The target is a methyltransferase type 11 domain-containing protein from Cyanophyceae.

Target sequence: MLSSLSALPVHLYRCLSCGQEGLNLPPGREPGAAADRVYCPRCGQIYPITAFGAVDFLAAARDLPLTPAQAIAHLPGFAWGYDRLWRPWALSLLSGERFGSEREGQLLAELVGEADPVLDLGTAGGYWSRLLLARDPQRTVIGLDNATGVLAEAAQQAQPHWQRYSLVRARAEQLPLASGAFGAVISGATLNEVPLDPCLREVARVLKPGGVFVSMHSQQVQGWGQRVQQLLEATGLRFFSADQLRWHFAQVGLRLERYLSFGWVAFVQAVRL

Starting minibinder sequence: MSEEKKKVLKIINEAKKAARKLAEKKGPEGRPALHIEPELSLFEAYVKSLPDDNPNYDYYYNFLKELKKILEDA

Predicted complex (target, then binder):
């Protein structure tokens, strides 16, 4: 699995305990041996590496009660079925047009440009990460999610790209990643589910000046879809218009550059000022 | 299985049928309803995993009842 891959990008990590930027692998490892932890050289905090190679910044956190949506992500077989069977067709259904993985990958790559390294915020099974990695052999990606089941699936599917893709288990509102470290942050369908402003503050923090934020989300719609969205807001989901997102981006120093609507979904590109 | 759990599972399936009918009725504009059906199937699997005395069955039922009404009225 990823635990047997080349060196983790530990210079891009940030300690959640003391804020030290740059973490270490343990000294004295035998050549070719898989690492089982990273540690903070300043305060000594240890973060375990999962059996599938993700650095787990949530391992010491107490389990919190799961919402139904969070619990579904942990069901046996969910990550496999979602990522392999459903995700490639989701955009065609939500947009109402032919929007398969080739078109999605081309659009994503256009919006990201040459930016590197990339943070995939809410990587799930790694679908967007793999679209970028397949199209650019020099691209490097860190995938981030809070659910171990989807990260295990991402690791399994990452085998063709193992040298250029690594995984982190963390919360989106408290990124264990260094300030100004990323050329891009991408987020496929995560903005509707997270505390928007805290997450955007972290996105802006980890981006280089001039770096890009590229996101896809369910946008506010009219008609019967609006009524479904109003019902879903009672469960904690949030839906935004282009003007609302522009305002929230501006509060954290992100300038909205492009807003591309496709039926019920939108792709956005913003630049860190 | 408790009556509350049975009611939730039943109305999930009714909502799935309503989503399918909406997609057929409205053509391209109704196509996003086809995304709702798989989500309801995942929720059905979650509900099946819950104990009979889970305190949230009435909440789930009322949510699904409103969703079904929206889909039928569309």
């Amino acid at each position: 699995m990823l635990s047997s891959l080349s060196a983790l990008p530990v210079h891009l990590y940030r300690c959640l305990s003391c804020g030290q930027e740059g973490l270490n692998l343990p000294p004295g490892r035998e050549p070719g041996a898989a690492a089982d932890r990273v540690y903070c050289p300043r305060c000594g905090q240890i973060y375990p590496i999962t059996a599938f190679g993700a650095v787990d910044f949530l391992a010491a956190a107490r389990d919190l009660p799961l919402t139904p949506a969070q619990a579904i992500a942990h069901l046996p077989g969910f990550a496999w079925g979602y990522d392999r069977l459903w995700r490639p067709w989701a955009l065609s259904l939500l947009s109402g047009e032919r929007f398969g993985s080739e078109r999605e990958g081309q659009l994503l790559a256009e919006l990201v440009g040459e930016a590197d390294p990339v943070l995939d915020l809410g990587t799930a099974g790694g679908y967007w990460s793999r679209l970028l990695l397949a199209r650019d052999p020099q691209r490097t990606v860190i995938g981030l999610d809070n659910a171990t089941g989807v990260l295990a699936e991402a690791a399994q599917q990452a085998q063709p790209h193992w040298q250029r893709y690594s995984l982190v288990r963390a919360r989106a509102e408290q990124l264990p990643l260094a300030s100004g470290a990323f050329g891009a942050v991408i987020s496929g369908a995560t903005l509707n589910e997270v505390p928007l402003d805290p997450c955007l503050r972290e996105v802006a923090r980890v981006l280089k000046p001039g770096g890009v934020f590229v996101s896809m989300h369910s946008q506010q719609v009219q008609g019967w879809g609006q009524r479904v969205q109003q019902l879903l807001e009672a469960t904690g989901l949030r839906f935004f218009s282009a003007d609302q997102l522009r305002w929230h981006f501006a509060q954290v120093g992100l300038r909205l550059e492009r807003y591309l609507s496709f039926g019920w979904v939108a792709f956005v590109q913003a630049v860190r000022l | 299985m408790s009556e509350e759990k049975k009611k939730v599972l039943k109305i999930i399936n009714e909502a799935k049928k309503a989503a399918r009918k909406l997609a057929e009725k409205k053509g391209p504009e109704g196509r996003p309803a086809l995304h709702i059906e798989p989500e309801l199937s995942l929720f059905e699997a979650y509900v099946k995993s819950l104990p009979d005395d889970n305190p949230n069955y009435d909440y789930y039922y009322n949510f699904l009842k409103e969703l079904k009404k929206i889909l039928e009225d569309a």

None of these binders has been made or tested, so every structure and effect on binding is a prediction.

The first round applies Glu29Asp and Ala33Ser to the starting design, our initial parent, and the pair is predicted to weaken binding greatly. In the parent's second helix, Ala33 rests against the target's Trp224, while Glu29 only grazes it. A polar hydroxyl may suit that ring less well than a plain methyl group, but the variant cannot be placed reliably on the target, and neither substitution can be blamed alone.

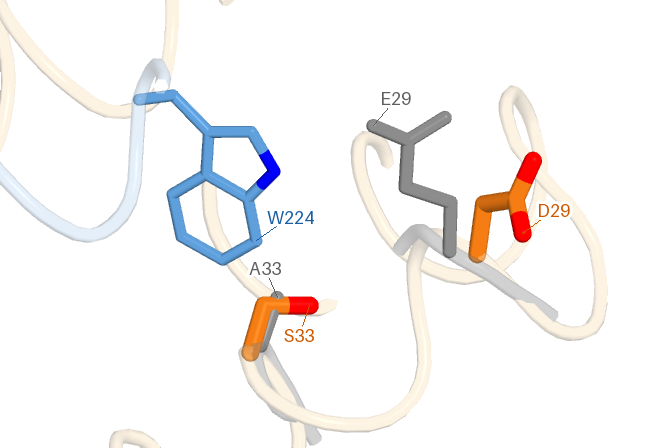
Glu29Asp and Ala33Ser beside the target's Trp224, with old side chains in gray, new ones in orange and target residues in blue. Only one of the repeated predictions is pictured each time, with dashes for its possible hydrogen bonds; a bond that most other predictions lack is treated as absent in the text.

Next comes Leu22Trp, in the first helix, and the variant is expected to be a much weaker binder. The parent's Leu22 also lies against the target's Trp224. With tryptophan in its place, no dependable binding arrangement emerges, possibly because the double ring is too bulky for the space that leucine fills.

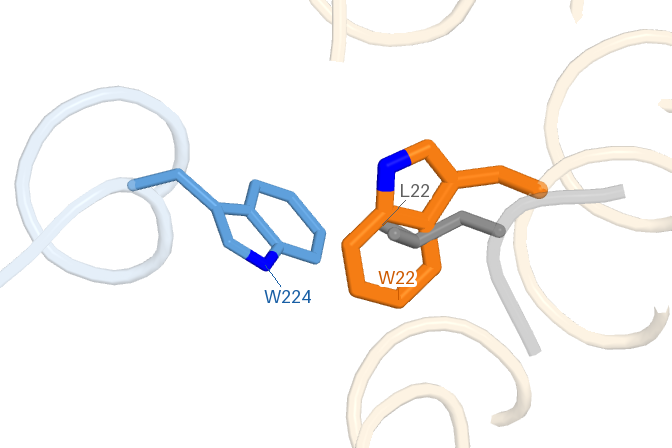
Leu22Trp next to the target's Trp224.

Round three combines Lys26Val with Phe43Val, and the modelled interface deteriorates sharply. In the parent, Lys26 has no consistent partner on the target, and Phe43 only brushes the target's Pro68 and Ile72. Such marginal contacts do not explain why the variant's placement becomes uncertain. Both sites are helical, however, and valine's branching close to the backbone generally makes it a poor helix former.

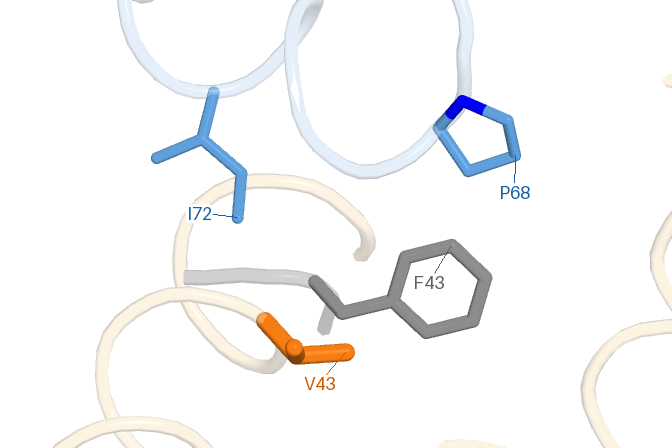
Phe43Val with the target's Pro68 and Ile72.

Phe63Val, in the third helix, is predicted to be strongly deleterious. The parent's phenylalanine sits against Leu231, Leu232 and Thr235 on a target helix. Valine is also hydrophobic, but probably too short to cover this patch. The variant's position on the target is too uncertain to confirm that explanation.

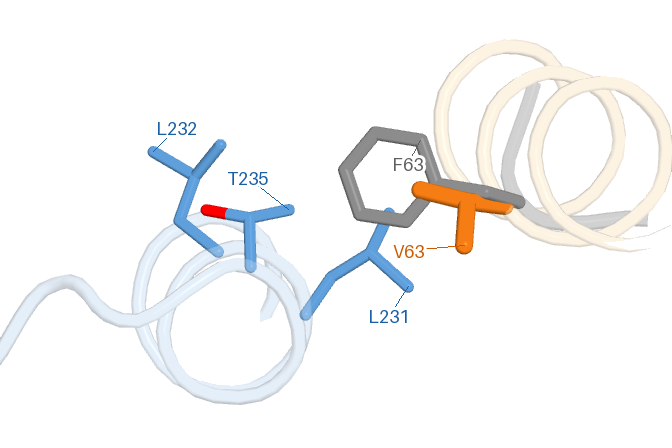
Phe63Val with Leu231, Leu232 and Thr235 of the target.

In round five, Lys69Glu is predicted to be neutral. Neither lysine nor glutamate keeps a steady contact with the target from this third-helix position, which is probably why even a charge reversal is tolerated. The parent keeps its lysine.

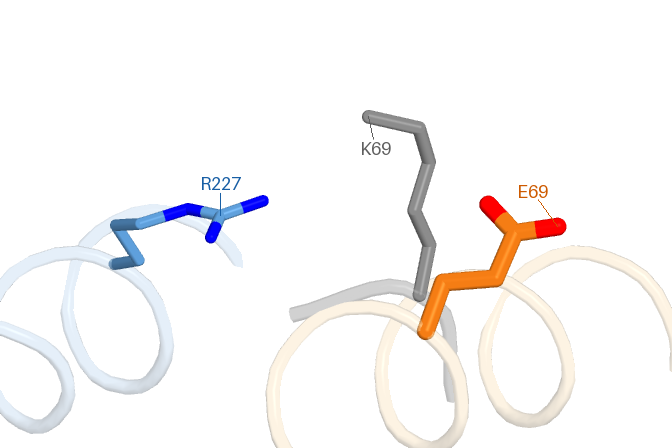
Lys69Glu, shown with the target's Arg227.

Ala74Leu, at the binder's C-terminus, is predicted to weaken binding severely. The parent's small alanine tucks against the target's Trp224, whereas the leucine variant finds no convincing fit. Room beside this tryptophan may be limited, so that extra hydrophobic bulk gets in the way.

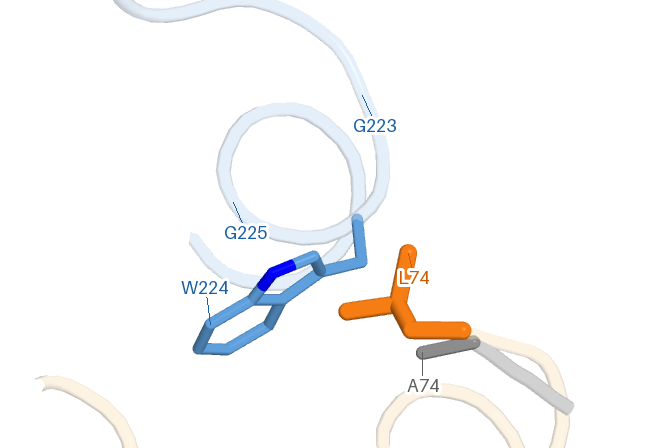
Ala74Leu overlaid on the parent's pose, with the target's Gly223, Trp224 and Gly225.

With Tyr60Lys and Asp73Trp, both in the third helix, the design is expected to be a far weaker binder. The parent's Tyr60 leans on the target's Pro68, while Asp73 makes no lasting contact. Aromatic rings pair well with proline, so losing the tyrosine could be costly. The new tryptophan could also contribute, and there is no trustworthy structure of this complex to consult. The starting design remains the parent.

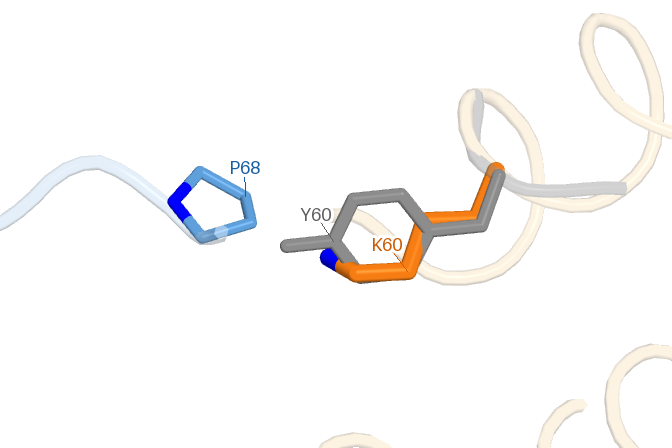
Tyr60Lys overlaid on the parent's pose, with the target's Pro68.

Round eight introduces His35Phe and Phe43Leu in the second helix, and the modelled interface improves greatly. His35 lies against the target's Trp86, Ala90 and Leu94; Phe35 engages Trp80, Ala90, Leu93 and Leu94. A wholly nonpolar ring plausibly suits this hydrophobic patch better than histidine does. Leu43 settles against the target's Leu75, whereas Phe43 only skims Pro68 and Ile72.

Elsewhere, the binder's Glu29 gains a backbone hydrogen bond to the target's Trp224, Arg31 gains one to the backbone of the target's Gly96, and Asn56 meets the target's Pro68. The binder's Tyr46 loses touch with the target's Ile72. The credit cannot be divided between the two substitutions, and both pass into the new parent.

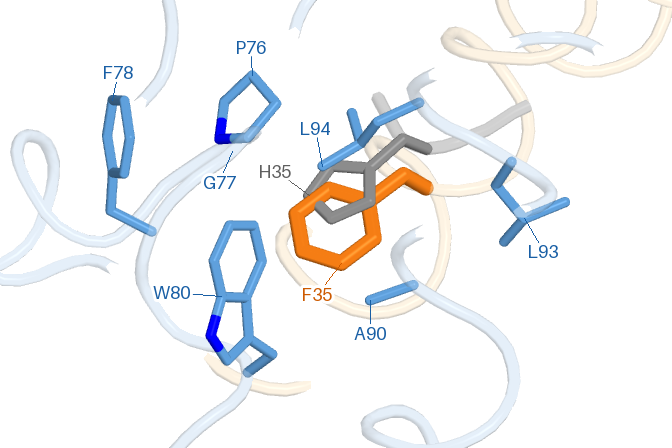
His35Phe among target residues including Trp80, Ala90, Leu93 and Leu94.

Pro38Val together with Glu39Leu is predicted to leave binding about the same. Valine maintains proline's contact with the target's Trp86, but Leu39 gives up the glutamate's contact with the target's Pro76. The binder's Glu29 hydrogen bond and the packing of its Leu43 and Asn56 also disappear. The contacts do not show why these losses cost so little, and neither substitution is kept.

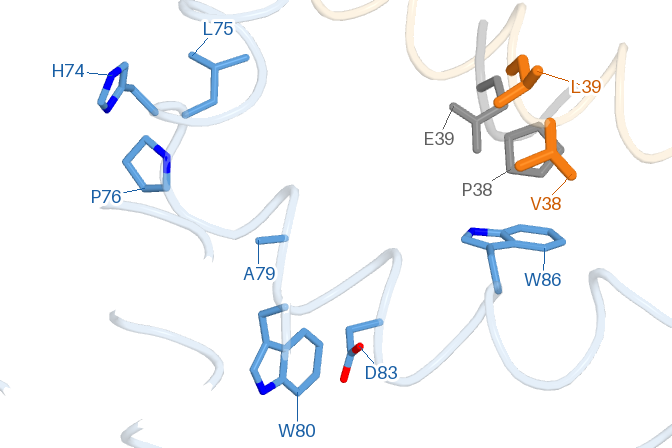
Pro38Val and Glu39Leu with target residues including Pro76, Trp80 and Trp86.

Round ten tries Pro38His alone, which is predicted to strengthen binding. Like proline, histidine rests against the target's Trp86, but it also forms a hydrogen bond with that residue. Neither the proline nor the valine side chain can do so, which may explain the advantage. Nearby, the binder's Ile36 gains contact with the target's Val228 and Trp264, although Glu29 loses its hydrogen bond to the target's Trp224. His38 joins Phe35 and Leu43 in the parent.

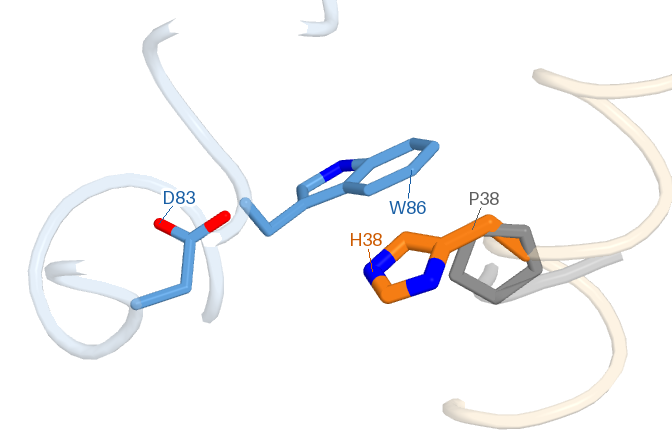
Pro38His with the target's Asp83 and Trp86.

The pairing of Leu22Phe and Glu66Tyr is predicted to be deleterious. Each new ring keeps its predecessor's partner on the target, Trp224 for position 22 and Leu231 for position 66. Other binder residues lose contacts, however: Lys26 with the target's Trp224, Ile36 with Trp264, and Leu67 with Leu231. One or both larger side chains may disturb the surrounding fit, and the pair is set aside.

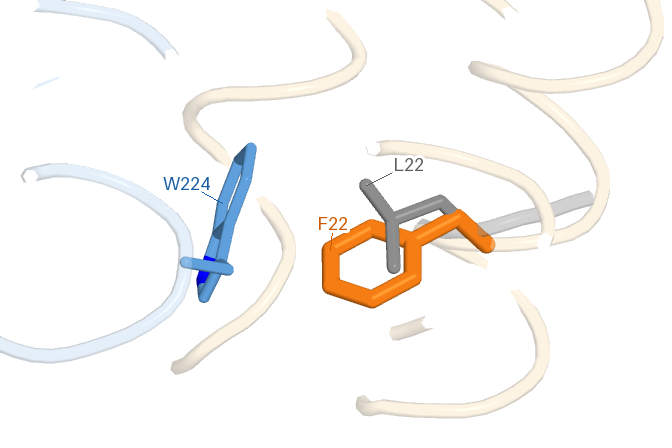
Leu22Phe beside the target's Trp224.

In round twelve, Arg31Gln and Leu42Phe give a design that is expected to bind about as well as the parent. Leu42 only grazes the target's Leu75 and Pro76, whereas Phe42 reaches Ala79, Gly81 and Trp86. Gln31 touches the target's Leu93 and Gly96 but lacks arginine's hydrogen bond to the Gly96 backbone, and the binder's His38 loses its hydrogen bond too. Added packing may offset the lost polar interactions. The parent is unchanged.

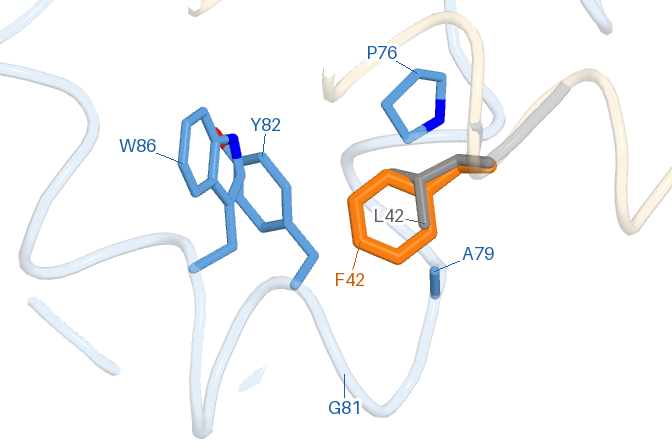
Leu42Phe with target residues including Ala79, Gly81 and Trp86.

When Phe63Met and Ile70Leu enter the third helix, the modelled interface deteriorates markedly. Met63 holds on to the target's Leu231 and Thr235 but loses Ile72 and Leu232. Leu70 keeps the target's Arg227 and Leu231 but loses Val228. The binder's Leu42 and Tyr46 gain contacts, while Ile36 and Asn56 lose packing and His38 loses its hydrogen bond. Taken with Phe63Val, this suggests that position 63 needs a broad ring, although Ile70Leu may share the blame. Neither is carried forward.

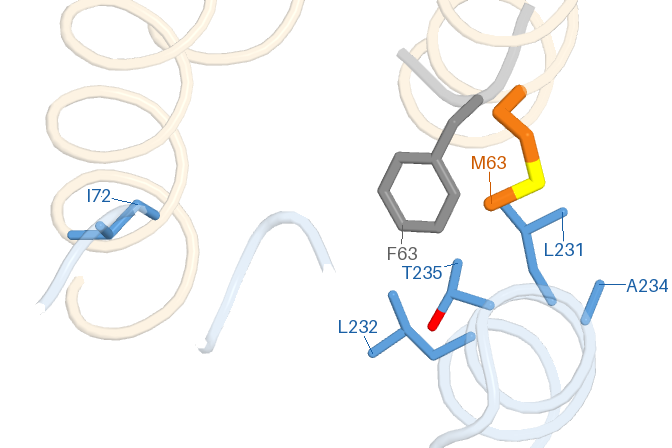
Phe63Met with target residues including Ile72, Leu231, Leu232 and Thr235.

Leu71Phe, near the end of the same helix, is predicted to be neutral. Phenylalanine lies against the target's Trp224 just as leucine does, while the binder's Ile36 slips away from Trp224 and Val228. The larger side chain seems to be accommodated without any net benefit, so Leu71 stays.

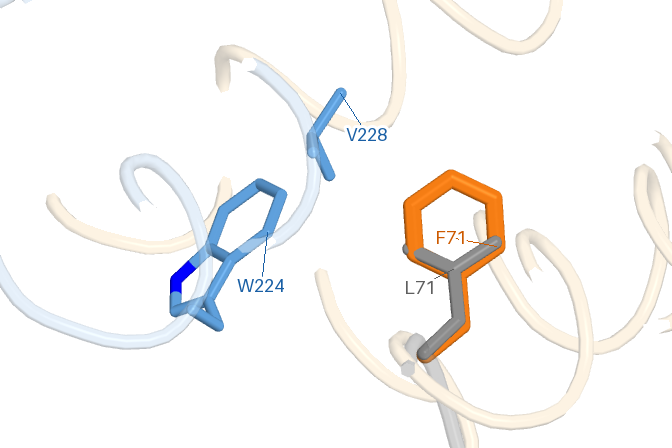
Leu71Phe with the target's Trp224 and Val228.

Round fifteen brings Ile36Met and Glu39Leu, and the result is expected to be a weaker binder. Ile36 spans the target's Trp224, Val228 and Trp264, but methionine misses Trp264. Leu39 lacks even the glutamate's light touch on the target's Pro76 and Trp86, and the binder's Pro32, Tyr46 and Asn56 also shed contacts. Branched isoleucine may fit here better than flexible methionine, though that substitution is not tested alone. Both are discarded.

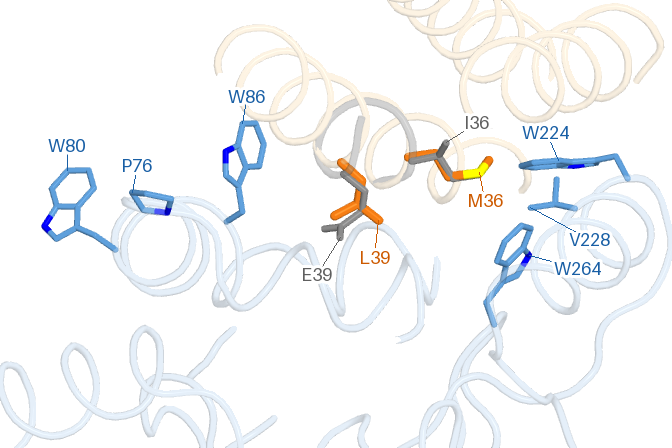
Ile36Met and Glu39Leu with target residues including Pro76, Trp86, Trp224, Val228 and Trp264.

Tyr59Val combined with Ala74Lys is predicted to weaken binding. In the parent, Tyr59 of the third helix covers the target's Pro68, Ala69 and Ile72, and Ala74 touches its Trp224. Neither replacement keeps a steady contact. The binder's His38 hydrogen bond and some packing by Asn56 and Tyr60 also go, although Leu42 picks up the target's Ile72. Lost nonpolar contact at either site could account for the decline, and the parent is retained.

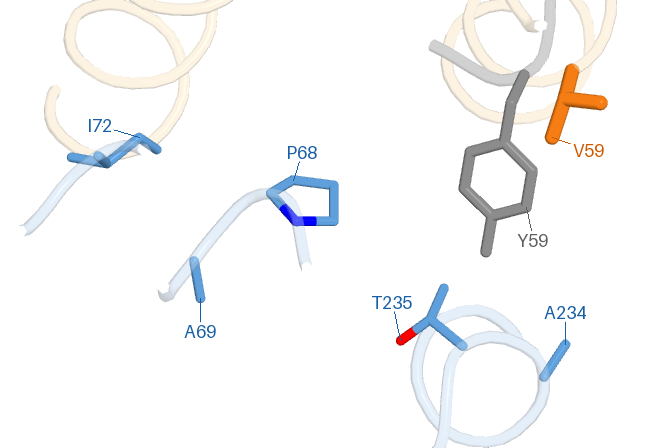
Tyr59Val with target residues including Pro68, Ala69 and Ile72.

The best design overall is the parent established in round ten, carrying His35Phe, Pro38His and Phe43Leu. It is expected to be a much stronger binder than the starting design, and its interface is modelled with confidence.

Final sequence: MSEEKKKVLKIINEAKKAARKLAEKKGPEGRPALFIEHELSLLEAYVKSLPDDNPNYDYYYNFLKELKKILEDA

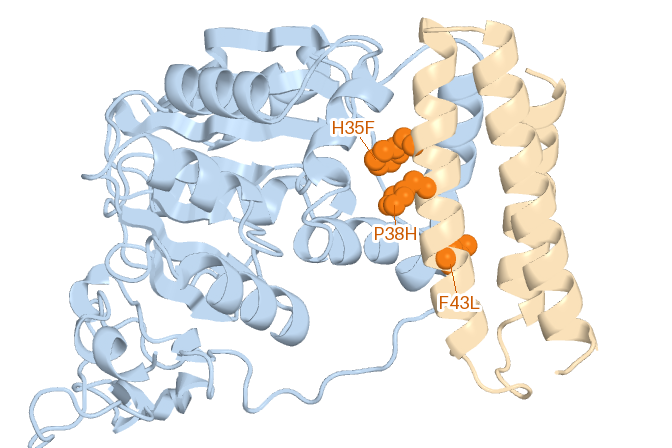
The whole final complex, with the target in pale blue, the binder in pale orange and the side chains from His35Phe, Pro38His and Phe43Leu as orange spheres.

For this target, the predictions favor a closely fitted, largely hydrophobic face built from the binder's second and third helices. On the second helix, they favor a nonpolar ring at position 35 against the target's Trp80, Trp86, Ala90, Leu93 and Leu94, a benefit seen only alongside leucine at 43. Histidine at 38 offers the target's Trp86 both packing and a hydrogen bond. Isoleucine at 36 bridges the target's Trp224, Val228 and Trp264.

On the third helix, the favored arrangement has phenylalanine at 63 between the target's Ile72 and its Leu231, Leu232 and Thr235. Tyrosines at 59 and 60 cover the area around the target's Pro68, and the aliphatic Leu67 and Ile70 line its Val228 and Leu231. The target's Trp224 appears best surrounded by small or medium nonpolar side chains, such as the binder's Leu22, Pro32, Ala33, Leu71 and Ala74, though position 71 also tolerates phenylalanine.

The predictions argue most directly against tryptophan at binder position 22, leucine at 74 and valine at 63. Paired substitutions suggest, less firmly, avoiding a polar residue at 33, methionine at 36 or 63, and removal of the tyrosine at 59 or 60. Throughout, the modelled interface appears to reward a matching shape more than added hydrophobic bulk.